The target was a DUF4936 domain-containing protein from Burkholderiales.

Target sequence: MQMSQQWFIYYRIRAEDQAEVIQAVRAFQSALCERWPGLMAQVLRRADRQSELLTLMETYEFEPDRVADDPAWSAGGLPRDIEHAALTLAPWLQSARHTEEFVPCV

Starting minibinder sequence: SAEELFERAERIYRRRLGGNEREERRFLQDLQAAIAVLARAARRARRRRRRFELTPEEEEEYERISPGRPGPEYEELFRGLREEFERQ

The predicted pose of the binder on its target:
Amino acid sequence: MQMSQQWFIYYRIRAEDQAEVIQAVRAFQSALCERWPGLMAQVLRRADRQSELLTLMETYEFEPDRVADDPAWSAGGLPRDIEHAALTLAPWLQSARHTEEFVPCV
Amino acid sequence: SAEELFERAERIYRRRLGGNEREERRFLQDLQAAIAVLARAARRARRRRRRFELTPEEEEEYERISPGRPGPEYEELFRGLREEFERQ
């Protein structure tokens, strides 16, 4: 738990597609949470005033004390499953998906 | 269809790239980039009521995504991907 990793993935979409994209993200996040016990996932929108482009951020982390932050994630685990699930978003992307990886401070 | 593309992509990375997470993620990123290029062109065609076409810049971008590391599975996937959008 203390070494639990967090992922933040952000990208841009067109504002007119917002509802469809968020629905798709929530759908695959729900499926990922069923596959990965203890996974918590969220989708956020950067607070922008009027813009044709929006920035979305997906967040992923495990509940405290549920999963070691260990090779299972690297060896074919969560990051790969996330990107595979996110293929459904490709038609809406206006930028690459940017991934930021964080661990708790020791 | 998107489901078929998922199945083909999954088969490729499980069979060829399984166990190398970095290479699998890179492959998925390339696939996503390719779909994004094609989808932009398809959206442009629909909005302007014109045939599906890539611009010269998009053609070059699409070629860069599928680099000079040929494997029949990769080439078939990216070729089929483009054909799917052209059939719309």

All structures and binding effects described here were computed rather than measured, so they may be mistaken.

In round 1, the binder substitution Y13S was predicted to be roughly neutral for affinity. On helix 1, Y13 had rested against the target's R80 and H84, whereas the small serine found no lasting partner. Elsewhere, the binder's R25 gained a salt bridge to target E101, which may have offset the loss. The starting design remained the template, the best design so far and the basis for the next edit.

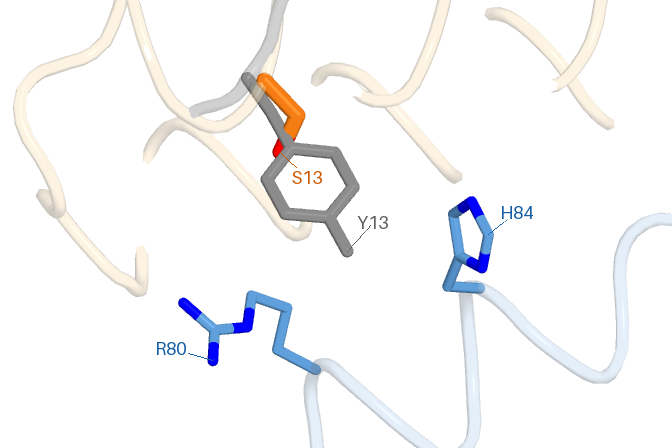
Y13S is shown with target R80 and H84, with the old side chain in gray, the new one in orange and target residues in blue. In every panel, a dashed line is a polar contact in that particular model; only those that persist from model to model count as bonds in the text.

Round 2 paired L31D with I35N on helix 2, and the predicted consequence was greatly weakened binding. L31 had lain against target L87, and I35 against target A90 and P91, but the variant could not be placed reliably. Polar groups probably paid to shed water on this nonpolar patch and got little back, though neither edit was tested alone. Both were discarded.

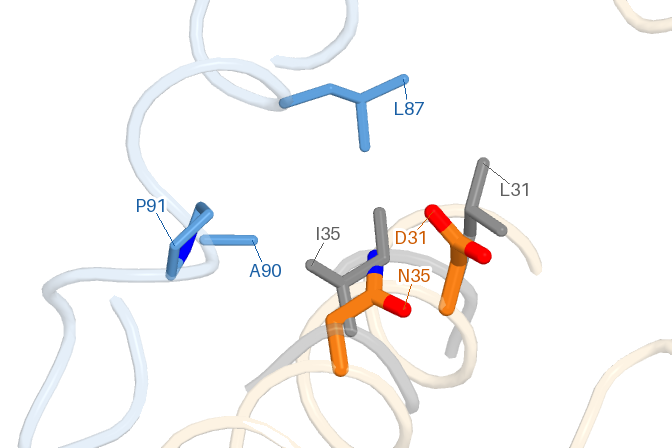
L31D and I35N are laid onto the earlier design's pose beside target L87, A90 and P91.

In round 3, A36S rendered the binder more potent in its predicted binding. The alanine on helix 2 had only grazed target A90 and L93. Serine added a hydroxyl that hydrogen-bonded to the backbone of L93, apparently reaching a polar partner with little extra bulk. A36S entered the template.

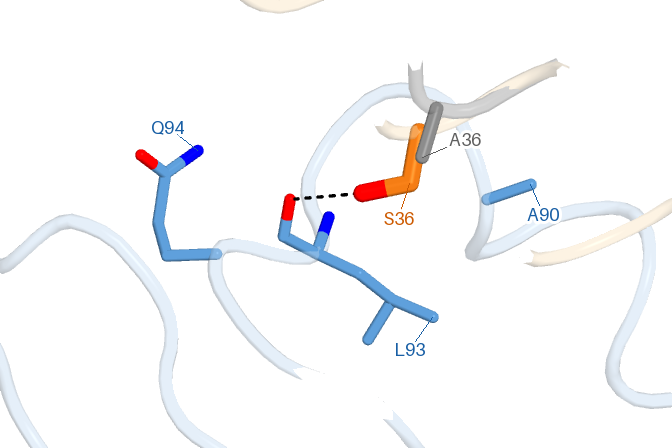
A36S is shown with target A90, L93 and Q94.

Once S36N was in the sequence in round 4, computed affinity was far lower. The serine's hydrogen bond to target L93 gave way to a complex with no dependable arrangement. Asparagine can also form hydrogen bonds, but its larger amide may not have fitted so near the target's backbone. The template kept S36.

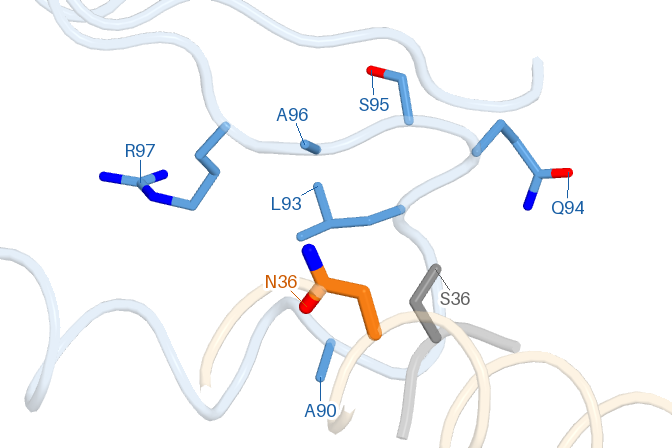
S36N is shown with target A90 and the loop from L93 to R97.

In round 5, F6Y on helix 1 made the modelled binder neither clearly tighter nor looser than the template. Phenylalanine had just brushed target L87, while tyrosine settled against both L87 and T88. The binder's E10 also met target H84, but its S36 lost the hydrogen bond to target L93. These changes may have cancelled out, and F6 stayed.

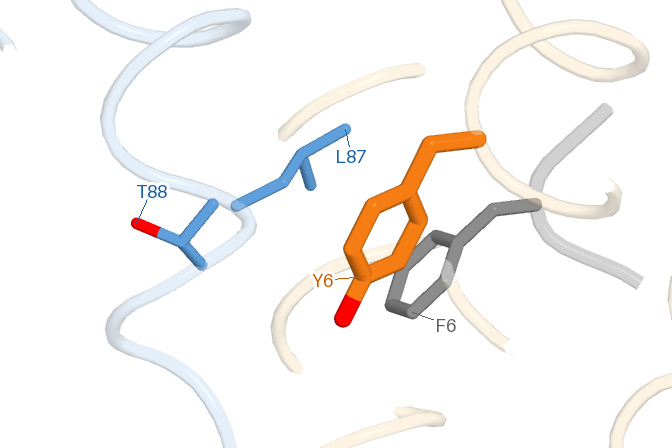
F6Y is shown with target L87 and T88.

The round 6 variant, carrying L28R and I35L on helix 2, was predicted to associate far less readily than the template. L28 had nestled against target E83, H84 and L87, and I35 against A90 and P91. No convincing binding mode remained. A long, charged arginine may have disrupted the packing, or leucine's different branching may have fitted poorly. The effects could not be separated, and neither edit was kept.

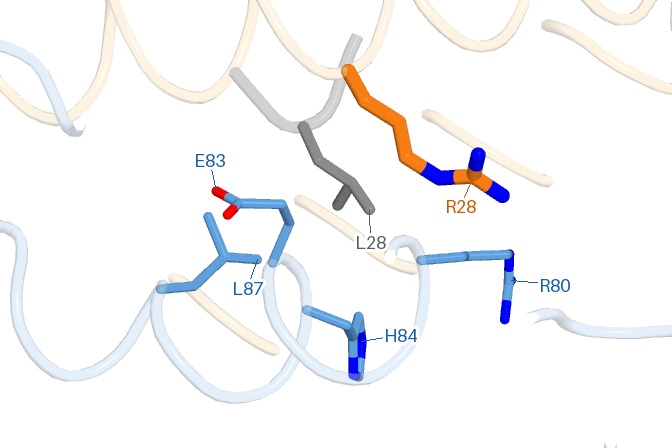
L28R is shown with target R80, E83, H84 and L87.

In round 7, the Y13D substitution reduced predicted affinity. The helix 1 tyrosine had touched target H84, and with aspartate the binder's placement became uncertain. Since serine had been tolerated here, losing the ring was probably not the whole cause, and the added negative charge was a likelier one. Y13 was retained.

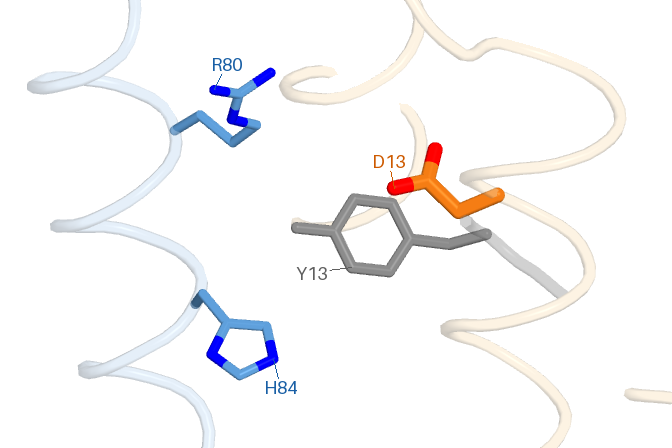
Y13D is shown with target R80 and H84.

Round 8 tried R43L on helix 2, and the computed consequence was weaker binding. Arginine had formed salt bridges with target E16 and D17, despite lying near the target's positive R14. Leucine merely skimmed that R14, while the binder's E10 gained contact with target H84. The salt bridges seemed to be worth more than relief from repulsion, and R43 stayed.

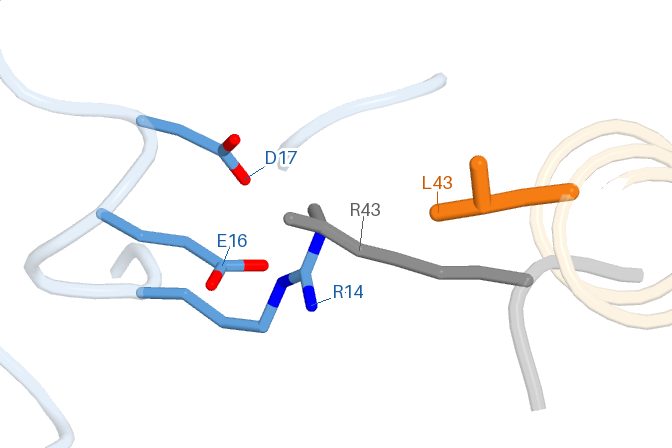
R43L is shown with target R14, E16 and D17.

In round 9, I35Q rendered the binder far less potent in its modelled binding. Isoleucine on helix 2 had covered target A90 and P91, whereas the glutamine variant had no well-defined position. Those target side chains offer an amide no hydrogen-bonding partner, so this single edit suggested that position 35 needed a nonpolar residue. The template was unchanged.

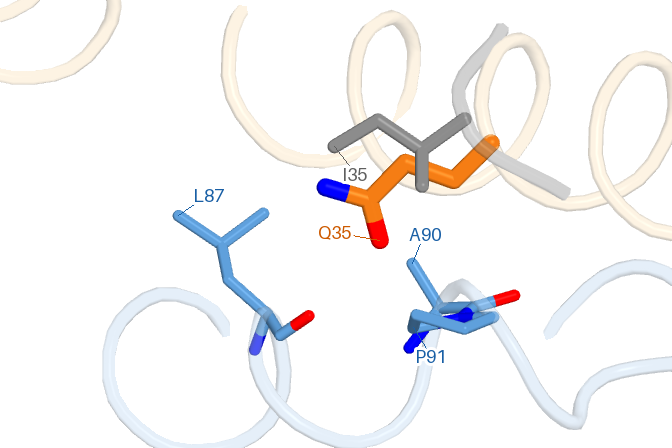
I35Q is laid onto the earlier design's pose beside target L87, A90 and P91.

With Q32Y in place in round 10, expected affinity was much lower. Glutamine on helix 2 had fitted against target A90, L93 and R97, but the tyrosine variant could not be positioned with confidence. A large, rigid ring was plausibly too much for this central site, and the edit was dropped.

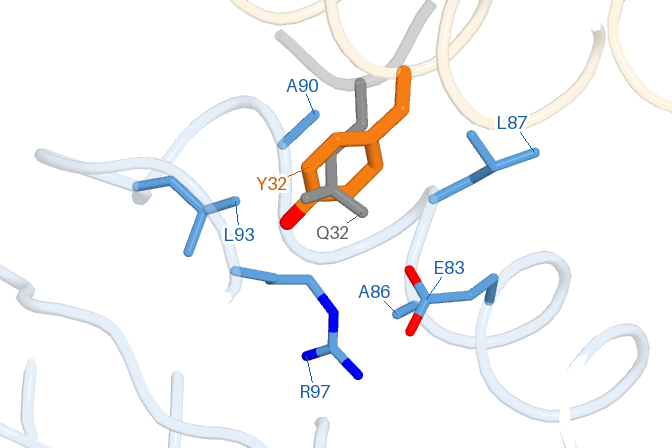
Q32Y is shown with target E83, A86, L87, A90, L93 and R97.

In round 11, R47E on helix 2 was predicted to make a tighter binder than the template. Arginine had paired with target E16 while sitting near the like-charged target R14. Glutamate reversed this, bridging to R14 while lying near E16, and the binder's Y13 lost contact with target H84. Both versions mixed attraction with repulsion, but pairing with target R14 may have been more useful because the binder's R43 also lay near it. R47E was carried forward.

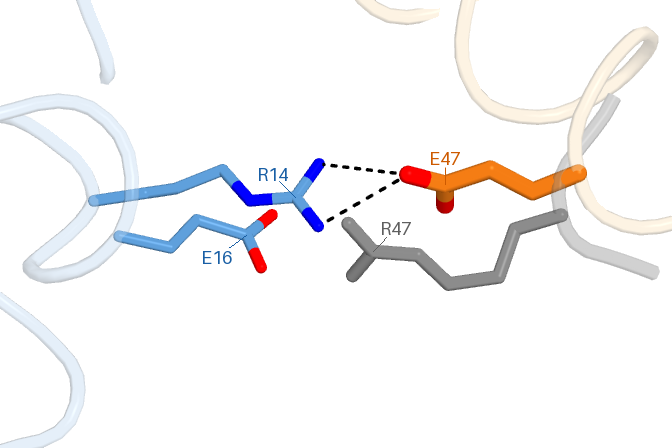
R47E is shown with target R14 and E16.

The round 12 variant combined E24F and E47Q on helix 2 and was computed to associate less readily. Phenylalanine still leaned on target R80 but could not keep E24's salt bridge to it, and glutamine gave up the bridge to target R14. The binder's R43 also lost its packing against that R14. New contacts from binder F6 to target H84 and from binder E21 to target R80 apparently did not compensate. Either edit could have been responsible, and both were set aside.

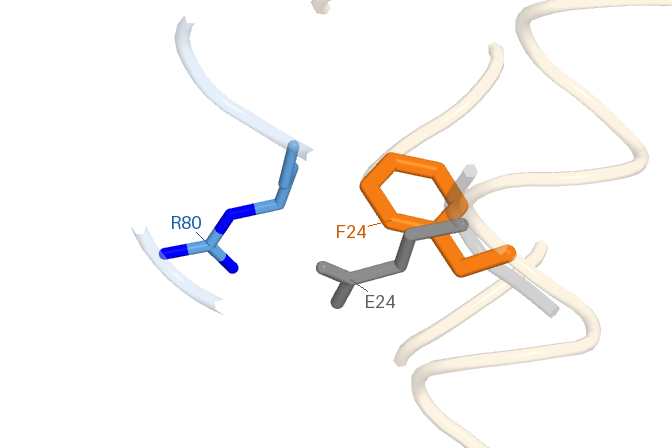
E24F is shown with target R80.

In round 13, the Q32N substitution enhanced predicted affinity. Where glutamine had lain against target A90, L93 and R97, the shorter asparagine hydrogen-bonded to target E83, including its backbone. The binder shifted: its F6 met target E83 and H84, and its E7 hydrogen-bonded to H84, while its E21 left target G76 and its E24 left target R80. The gain may therefore have reflected the new seating as much as the asparagine's own bonds. Q32N joined the template.

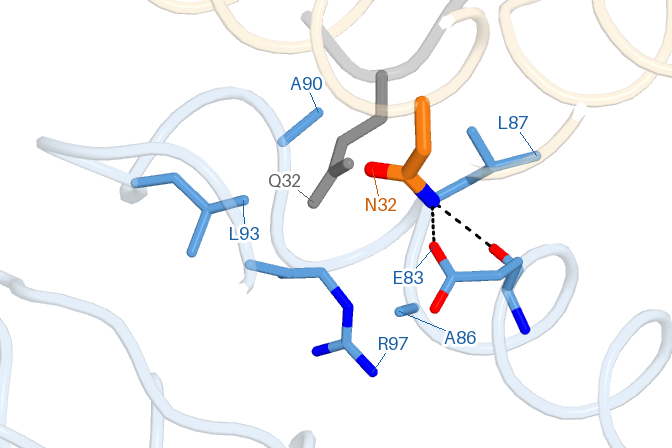
Q32N is shown with target E83, A86, L87, A90, L93 and R97.

Round 14 brought R15E on helix 1 together with R25Q on helix 2, and the modelled consequence was stronger binding. Position 15 had no persistent target contact before or after. Glutamine at 25 stayed against target P79 but lost arginine's salt bridge to target E101. The contacts did not explain the gain, and neither edit could be credited alone. Both were carried forward.

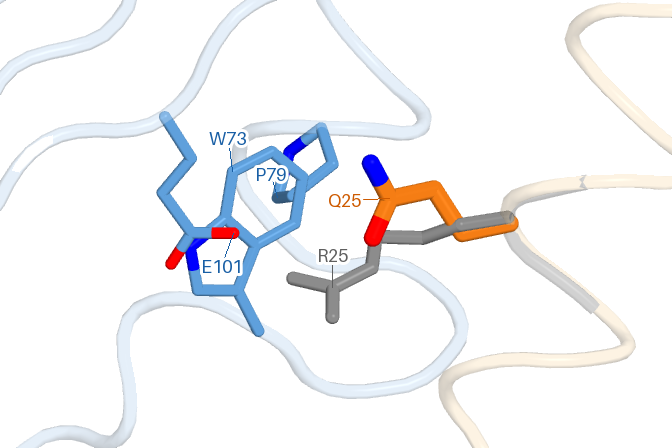
R25Q is shown with target W73, P79 and E101.

In round 15, E53A left the binder's predicted binding potency about where it had been. Neither glutamate nor alanine at this loop position engaged the target steadily, which probably explained why removing the charge mattered little. The template kept E53.

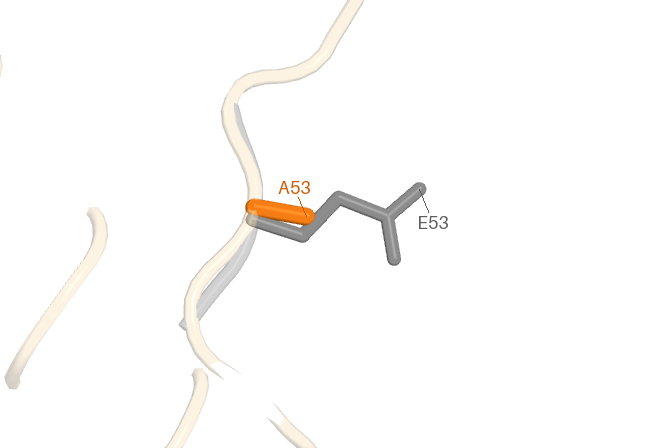
E53A is shown, with no target residue close enough to be drawn.

Once E3R was introduced in round 16, computed affinity was lower. Near the start of helix 1, glutamate had packed against target H84 and L87, which arginine hardly reached. A close approach between the binder's R14 and the target's like-charged R80 also disappeared, but the lost packing seemed to matter more. E3 stayed.

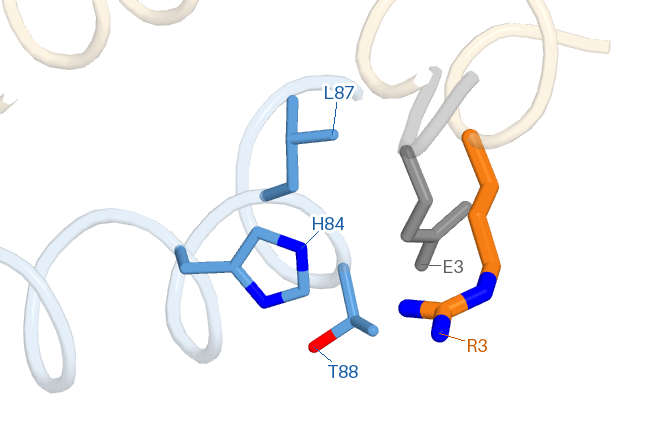
E3R is shown with target H84, L87 and T88.

In round 17, S66R was predicted to make the binder neither appreciably tighter nor looser. This loop position lacked a stable target contact with either side chain, so the added bulk and charge presumably had little to act on. The edit was not adopted.

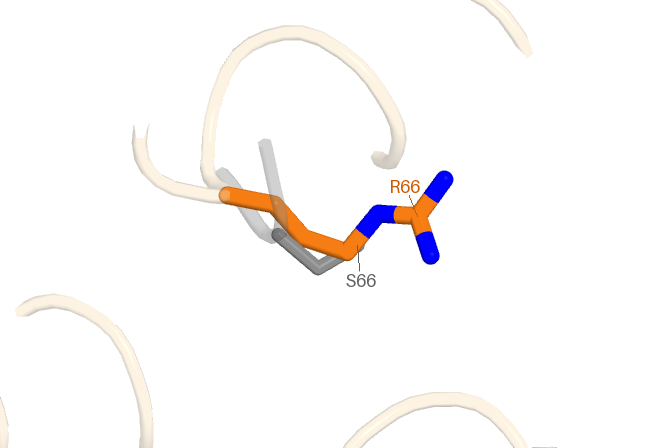
S66R is shown, with no target residue near enough to appear.

The round 18 variant, N20D, was expected to associate about as readily as the template. Neither asparagine nor aspartate in this loop held on to the target. The binder's nearby R22 gained a salt bridge to target E101 without evident benefit, and N20 was retained.

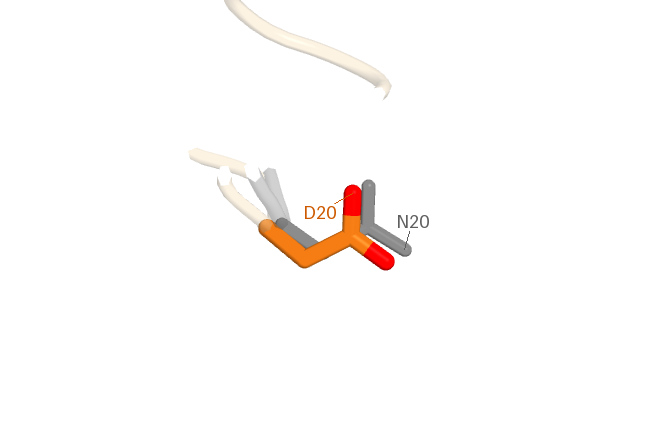
N20D is shown, with no target residue within drawing range.

The best design overall was the template from round 14, carrying R15E, R25Q, Q32N, A36S and R47E. It was predicted to bind far better than the starting design, and its interface was modelled with confidence.

Final sequence: SAEELFERAERIYRERLGGNEREEQRFLQDLNAAISVLARAARRARERRRRFELTPEEEEEYERISPGRPGPEYEELFRGLREEFERQ

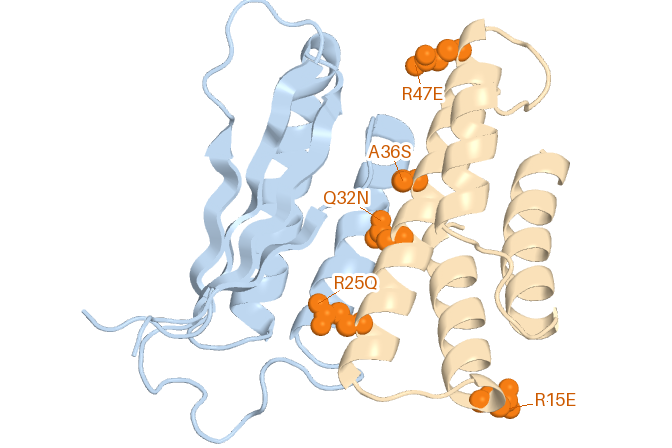
The whole final complex is shown with the target in pale blue, the binder in pale orange and the side chains that differ from the start as orange spheres.

Taken together, the predictions favored a binder that laid two helices along the target's surface from P79 to Q94. On helix 2, they favored nonpolar side chains at L28, L31 and I35, with the clearest evidence at 35, which ended up against target L87. Beside these, they preferred compact polar residues: N32, hydrogen-bonded to target E83, and S36, tucked against target A90 and L93. In the final pose, the hydrogen bond to the L93 backbone came from the binder's R40, while its A39 covered target A90 and P91 and its Q25 touched target P79. On helix 1, E3 and F6 packed against target H84 and L87, E7 hydrogen-bonded to H84, and E10 paired with target R80.

At the edge of the site, the predictions favored a positive R43 facing target D17, and glutamate over arginine at 47, although E47 held no steady contact in the final complex. They disfavored a polar residue at 35, a bulky ring at 32, the larger asparagine at 36, aspartate at 13, arginine at 3 and leucine at 43. The loop edits, which made no steady contact with the target, offered no predicted gain.